Changing a nanobody against a DUF771 protein

The target is a DUF771 domain-containing protein from Lactobacillaceae.

Target sequence: MDMMKLVEYSTEFSFTELVKKIVRDEIKKEKSNQFEQALGETWTLDEFRKNCCFNKDREWVKLFIFAQFKDEIELGKPGGWLKPSKGKGSPYGVYAVEARKWMQANRNRIDWNAKLPRG

Starting nanobody, numbered sequentially along the chain: EVQLVESGGGLVQPGGSLTLSCAASGSTSGIVRMAWYRQAPGKKRELVAGINNDGSTSYMDSVKGRFTISRDNAKNSVYLQMNSLRAEDTAVYYCAAITREDDRYTIYWGQGTLVTVSS

Structure prediction before any mutation:
């Protein structure tokens, strides 16, 4: 901010906006740190199937949960909890706390009677 | 790549009927499933109905008995017959084609067709 403009405006007003920004930035940083800590426990695909999916087949979960909801659940999205597999040496990783919350809130969006396609 | 073109959306009164159509083109030999999803304003996208390459079908609970999904394999097309429409069926309806490659499922989406159920 230009020093001349700062003098022309109320010092209390300009100082208040600066303090608000500092507080806002610290709150954002604190929320980030708490979110990372809350993601702690991880599950394998098999643990996720057992805990949240009535032990549905691995392929069933890949299609009707992981692929179907990819844009909501993969890491990088708000509230994401799924680290996708990149092949044989890179298995799925599931952040258990967020995955359980998501499954509890979204169970009615999943067709539990859907049949896996052949092939 | 798979391209999908939906049609058949429109304005209809409660209790009325509509038929949605979706034609797939491109690399269609890998399609193992086609499905209809919908997304109402301010809501999350949800699976409405699906049909696998073996003809098996599934439906979300709120549309069972009112909606029928069908497929014409010769035309690579899927249809959704919607009867007894209600205001809560108002949404953009999206066609989806699911392919399987290298043990991964990929979902291709159409651009959507609007269905409005209103007096």
């Amino acid at each position: 901010m230009d020093m001349m403009k700062l003098v022309e405006y109320s010092t209390e007003f300009s100082f208040t906006e600066l303090v608000k920004k500092i507080v806002r930035d610290e709150i954002k940083k604190e929320k980030s740190n708490q979110f990372e800590q809350a993601l702690g426990e991880t599950w394998t695909l098999d643990e996720f199937r057992k805990n949240c999916c009535f032990n549905k087949d691995r392929e069933w979960v890949k299609l009707f949960i992981f692929a179907q909801f990819k844009d909501e659940i993969e890491l990088g999205k708000p509230g994401g909890w799924l680290k996708p597999s990149k092949g044989k040496g890179s298995p799925y990783g599931v952040y258990a706390v967020e995955a359980r919350k998501w499954m509890q809130a979204n169970r009615n969006r999943i067709d539990w009677n859907a049949k896996l396609p052949r092939g | 790549e798979v391209q999908l073109v939906e049609s058949g959306g429109g304005l209809v009164q409660p209790g009325g009927s509509l038929t949605l159509s979706c034609a797939a083109s491109g690399s269609t030999s890998g399609i193992v499933r086609m499905a209809w999803y919908r997304q109402a304003p301010g809501k999350k996208r949800e699976l409405v109905a699906g049909i696998n390459n073996d003809g098996s079908t599934s439906y979300m609970d709120s549309v069972k008995g009112r909606f029928t999904i069908s497929r014409d394999n010769a035309k690579n097309s899927v249809y959704l017959q919607m009867n007894s429409l209600r205001a809560e069926d108002t949404a953009v309806y999206y066609c989806a084609a699911i392919t399987r490659e290298d043990d991964r499922y990929t979902i291709y989406w159409g651009q959507g067709t609007l269905v409005t159920v209103s007096s």

Every structure and binding outcome here is computed rather than measured.

1. Q: In the starting nanobody, Ser56 grazes target Lys115, Arg100 forms a salt bridge with target Glu59, and Tyr105 rests on target Lys62 and Leu63. What does S56D/R100T/Y105K do?

A: Computed binding goes down sharply, and no reliable pose emerges. Threonine cannot keep the salt bridge, and the new lysine may repel target Lys62.

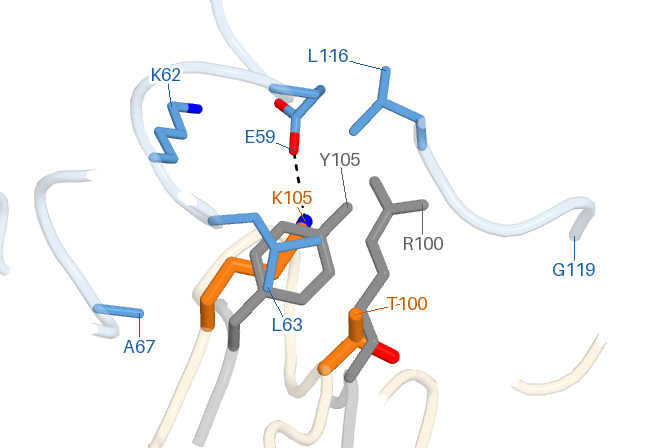
Y105K/R100T near target Glu59, Lys62 and Leu63, with old side chains gray, new ones orange and target residues blue. Dashes in these pictures mark polar contacts in a single prediction; the discussion ignores those that don't recur across predictions.

2. Q: Binder Asn52 hydrogen-bonds to the target's Lys115 backbone and touches its Pro117, while binder Tyr105 and Ile107 cover target Lys62, Leu63 and Ala67. How does N52A/Y105I/I107L fare?

A: It is predicted to be strongly deleterious. The binder cannot be placed confidently, perhaps because it loses both a hydrogen-bonding amide and an aromatic ring.

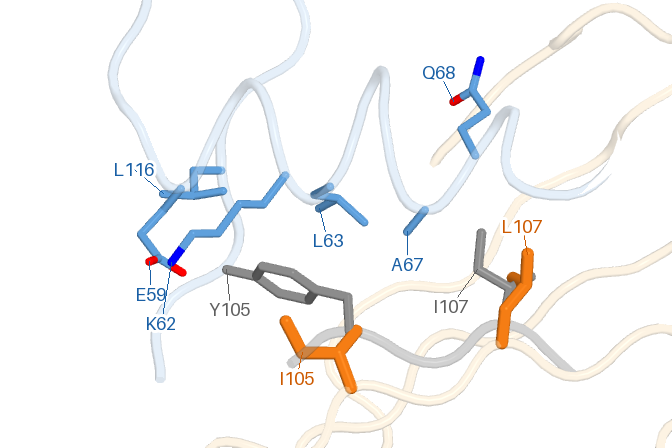
Y105I/I107L, overlaid on the earlier pose, near target Lys62, Leu63 and Ala67.

3. Q: Binder Val32 meets target Pro117, Arg33 lies against target Phe64, and Tyr105 against target Lys62 and Leu63. What follows from V32I/R33Y/Y105L?

A: Predicted affinity is far lower. Without a dependable pose, contacts cannot explain why.

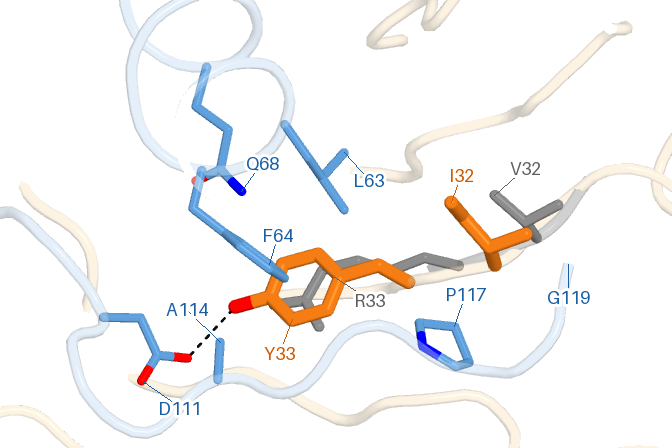
R33Y/V32I near target Phe64 and Pro117.

4. Q: R33S/D103G shortens binder Arg33, which contacts target Phe64, and Asp103, which skims target Glu59 and Lys62. What happens?

A: Computed binding goes down steeply. The pose shifts, Ser33 meets target Pro117, and binder Tyr37 and Arg45 lose their hydrogen bonds to target Gln68 and Arg109. A large side chain against target Phe64 may help seat the binder.

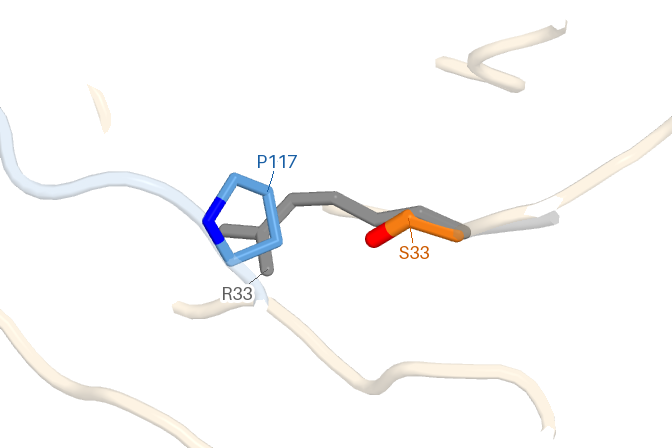
R33S beside target Pro117, with the binders superimposed.

5. Q: Binder Asn53 lightly touches target Pro117 and Arg118, Asp103 brushes target Glu59 and Lys62, and Tyr105 covers target Lys62 and Leu63. How does N53L/D103A/Y105R compare?

A: Predicted affinity is much lower, with no trustworthy pose. Removing an acid and adding a positive charge near target Lys62 may contribute.

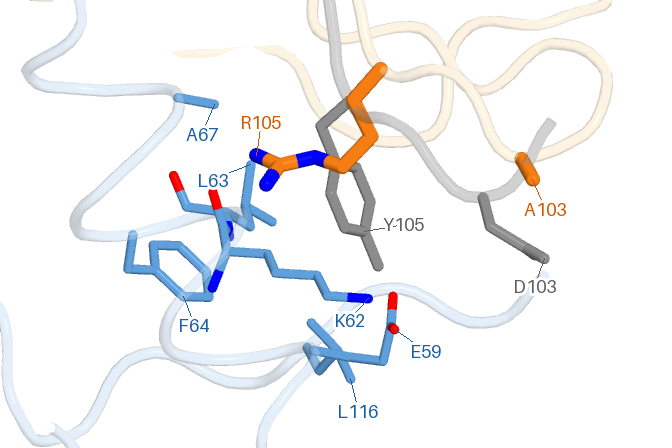
Y105R/D103A, overlaid on the earlier pose, near target Glu59 and Lys62.

6. Q: Binder Ser58 hydrogen-bonds to target Asp111, which binder Tyr59 grazes, and Tyr105 sits on target Lys62 and Leu63. What does S58G/Y59N/Y105D do?

A: This mutant is predicted to be neutral, so the starting design remains the current lead. In a different pose, Asp105 forms a salt bridge with target Lys62, possibly offsetting the lost hydrogen bond and ring.

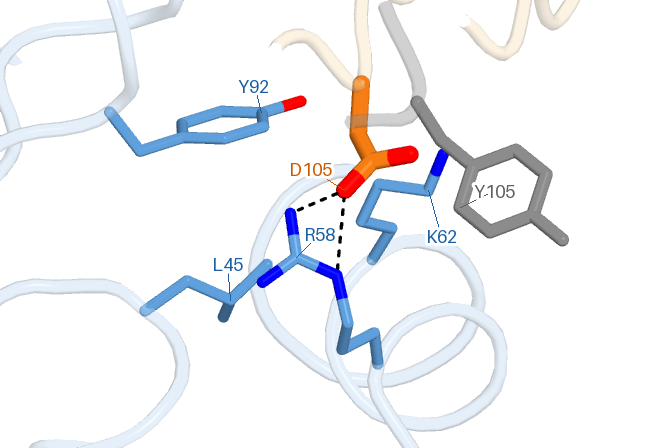
Y105D near target Arg58, Lys62 and Tyr92, with the binders superimposed.

7. Q: Binder Ser56 just reaches target Lys115, and Ser58 hydrogen-bonds to target Asp111. What is expected of S56D/S58T?

A: Computed binding is about unchanged. Asp56 leans on target Lys115 without a salt bridge, and Thr58 trades the hydrogen bond for contact with target Ala114. Gains and losses may cancel.

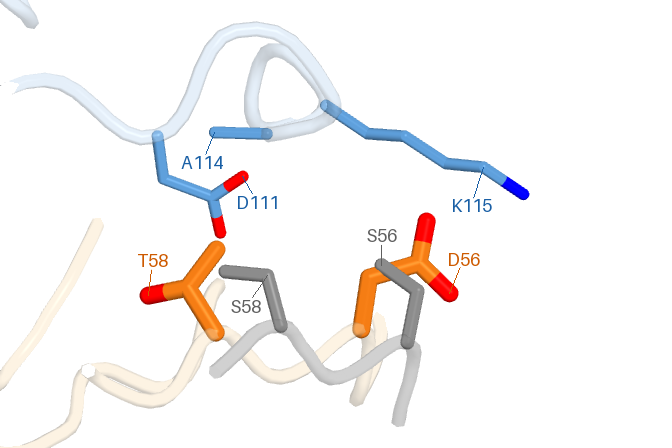
S58T/S56D near target Asp111, Ala114 and Lys115.

8. Q: Binder Arg33 contacts target Phe64, while Asn52 engages the target's Lys115 backbone and Pro117. How does R33Y/N52I fare?

A: It is predicted to be strongly deleterious. Tyr33 and Ile52 still touch target Phe64 and Pro117, but binder Ile107 leaves target Ala67. Isoleucine's side chain cannot hydrogen-bond to the backbone, a plausible cause.

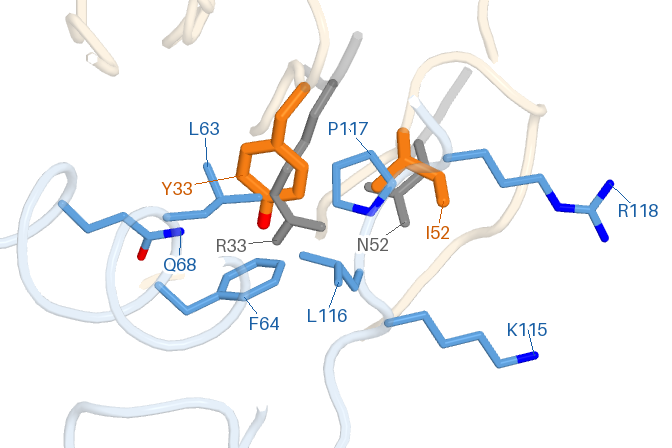
N52I/R33Y near target Phe64, Lys115 and Pro117.

9. Q: Target Asp111 takes a hydrogen bond from binder Ser58 and a light touch from binder Tyr59. What follows from S58M/Y59I?

A: Predicted affinity holds roughly level. Met58 spreads over target Phe64, Asp111 and Ala114, perhaps compensating for the hydrogen bonds lost at binder positions 58 and 37.

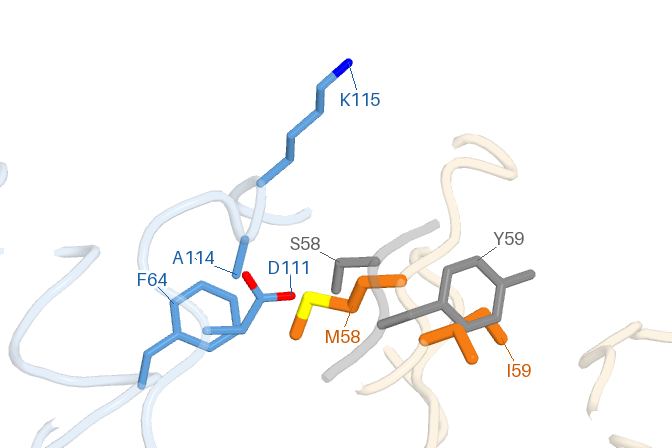
S58M/Y59I near target Phe64, Asp111 and Ala114.

10. Q: V32L/Y105V replaces binder Val32, on target Pro117, and Tyr105, on target Lys62 and Leu63. What happens?

A: Computed binding goes far down, leaving no convincing pose. Valine may be too short to replace the ring and offers no compensating charge, though V32L could also matter.

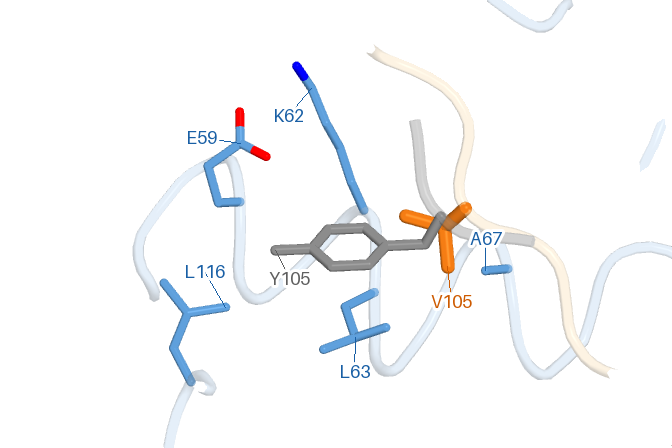
Y105V near target Lys62 and Leu63.

11. Q: Binder Asn52 holds the target's Lys115 backbone, Asn53 skims target Pro117 and Arg118, and Ile107 meets target Ala67. How does N52D/N53E/I107Q compare?

A: Predicted affinity is far lower, and the pose is uncertain. Although this target loop is positively charged, aspartate lacks asparagine's hydrogen-bond donor, which may matter more.

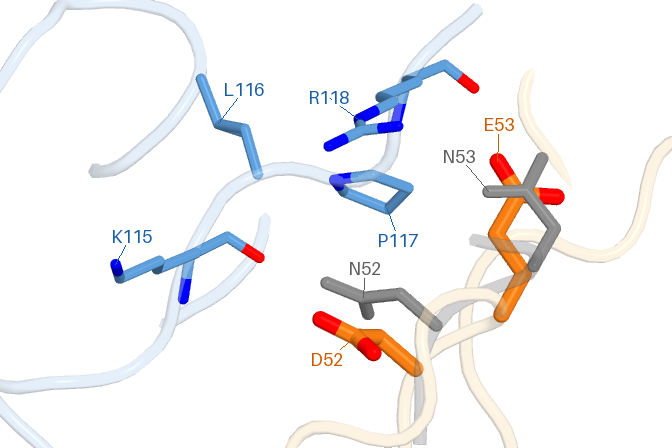
N52D/N53E near target Lys115, Pro117 and Arg118.

12. Q: Binder Arg33 lies on target Phe64, and Arg100 pairs with target Glu59. What does R33Y/R100K do?

A: The pair is predicted to be neutral and is not kept. Both interactions survive, while binder Ile98 gains target Gln68 and Ile107 loses target Ala67. Tyr33 thus seems tolerable, pointing to N52I as the likelier problem in mutant 8.

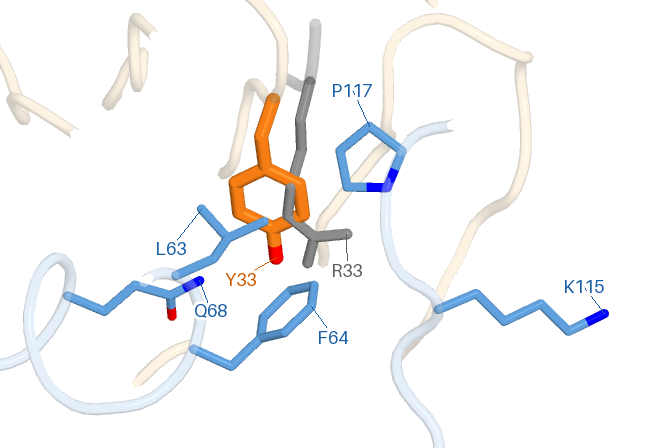
R33Y near target Phe64 and Gln68.

13. Q: Binder Ile98 touches target Leu63, Arg100 pairs with target Glu59, and Arg104 has no consistent partner. How does I98F/R100K/R104D fare?

A: It is predicted to be beneficial and becomes the current lead. Phe98 stays on target Leu63, Lys100 keeps the salt bridge and hydrogen-bonds to the target's Gly119 backbone, and Asp104 grazes target Tyr92. The larger hydrophobic side chain, added bond and reduced positive charge could each help.

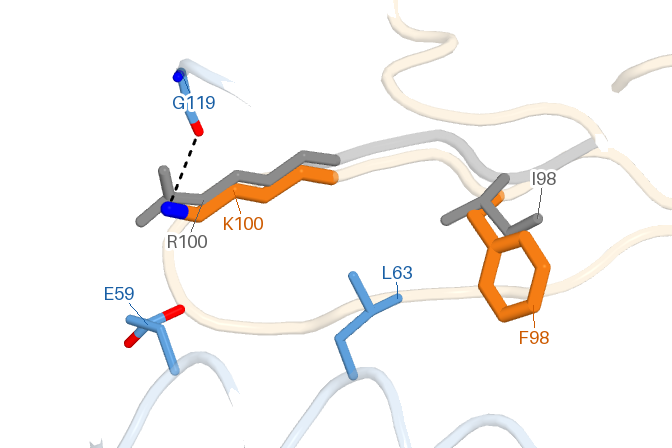
R100K/I98F near target Glu59, Leu63 and Gly119.

14. Q: In the current lead, Arg33 and Phe98 rest on target Phe64 and Leu63, respectively. What follows from R33Q/F98W?

A: Computed binding goes down sharply, with no reliable placement. Tryptophan may be too bulky, or glutamine may cover target Phe64 poorly.

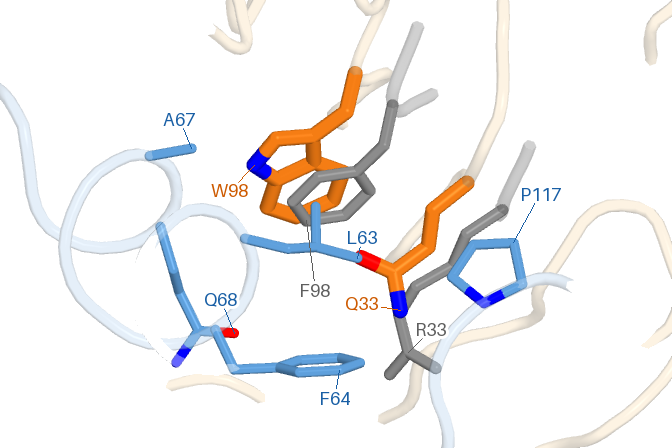
F98W/R33Q near target Leu63 and Phe64.

15. Q: Binder Ser56 and Ile107 only brush target Lys115 and Ala67, respectively. What does S56D/I107A do?

A: Predicted affinity is much higher, making this the current lead. Asp56 forms a salt bridge with target Lys115, while Ala107 still skims target Ala67. Binder Phe98 now reaches that alanine, Asp104 pairs with target Lys62, and Tyr105 meets target Glu59. The smaller Ala107 may let the binder's CDR3 loop settle closer. S56D also appears in mutants 1 and 7 without a gain, so it cannot take sole credit.

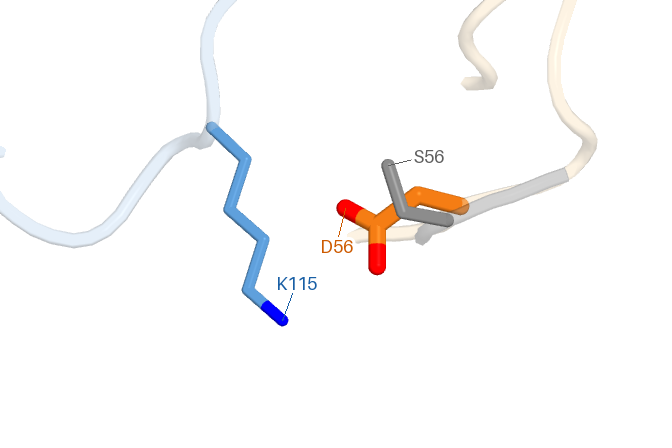
S56D beside target Lys115.

16. Q: Binder Asn53 now hydrogen-bonds to the backbone of target Arg118, and binder Asp54 lies against that arginine. How does N53F/D54Y compare?

A: This mutant is predicted to be strongly deleterious. Tyr54 takes over the backbone bond and touches target Pro117 and Arg118, but Phe53 finds no steady partner. Binder Lys100 and Asp104 lose their links to target Gly119 and Lys62, suggesting that the added bulk disturbs the wider fit.

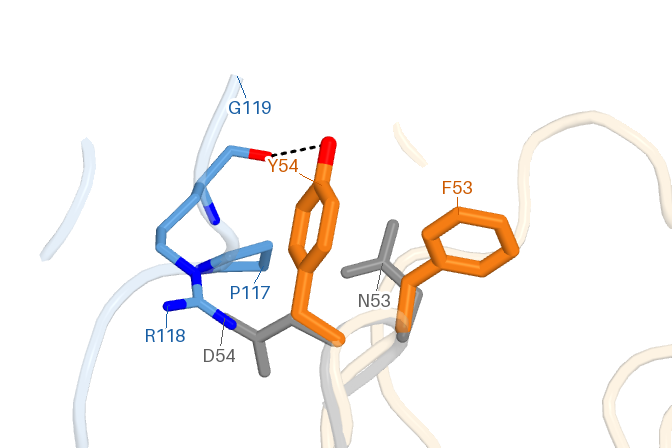
D54Y/N53F near target Pro117, Arg118 and Gly119.

17. Q: Binder Ile31 has no stable target contact, Arg33 meets target Phe64, and Ser58 hydrogen-bonds to target Asp111. What happens with I31L/R33Y/S58T?

A: Computed binding goes down. Those interactions persist, Thr58 adds contact with target Asn113, and binder Asp54 replaces Asn53 in bonding to target Arg118. However, binder Tyr37 loses its packing against target Gln68, and Lys100 its bond to target Gly119, which may outweigh the gains.

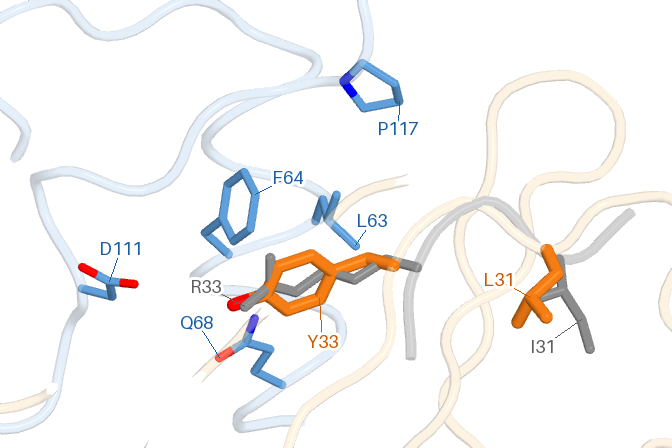
R33Y/I31L near target Phe64, Gln68 and Pro117.

The best design overall is mutant 15, carrying S56D/I98F/R100K/R104D/I107A, with a confidently modelled interface and far higher predicted affinity than the start.

Final sequence: EVQLVESGGGLVQPGGSLTLSCAASGSTSGIVRMAWYRQAPGKKRELVAGINNDGDTSYMDSVKGRFTISRDNAKNSVYLQMNSLRAEDTAVYYCAAFTKEDDDYTAYWGQGTLVTVSS

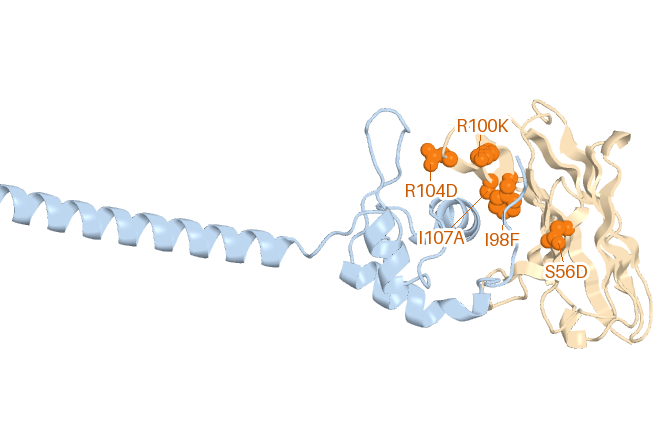
The final complex, with the target pale blue, the binder pale orange and changed side chains as orange spheres.

Along the target's helical surface, the predictions favor hydrophobic packing flanked by complementary charges. Binder Phe98 covers target Leu63, Ala67 and Gln68, Tyr105 covers target Glu59, Lys62 and Leu63, and a large side chain at 33 meets target Phe64. Binder Lys100 and Asp104 pair with target Glu59 and Lys62, alongside a small residue at 107. Framework Tyr37, Lys44 and Arg45 add polar contacts with target Gln68, Asn106 and Asp71.

At the target's C-terminal loop, they favor compact polar binder residues: Asn52 and Asn53 for backbone hydrogen bonds, Asp56 opposite target Lys115, and Ser58 opposite target Asp111, though position 58 tolerates alternatives. They disfavor mutants that replace binder Asn52, shorten Arg33, enlarge Val32 or Phe98, put aromatic rings at 53 and 54, or make 105 aliphatic or positive. Because the changes come in combinations, each single-position preference remains an inference.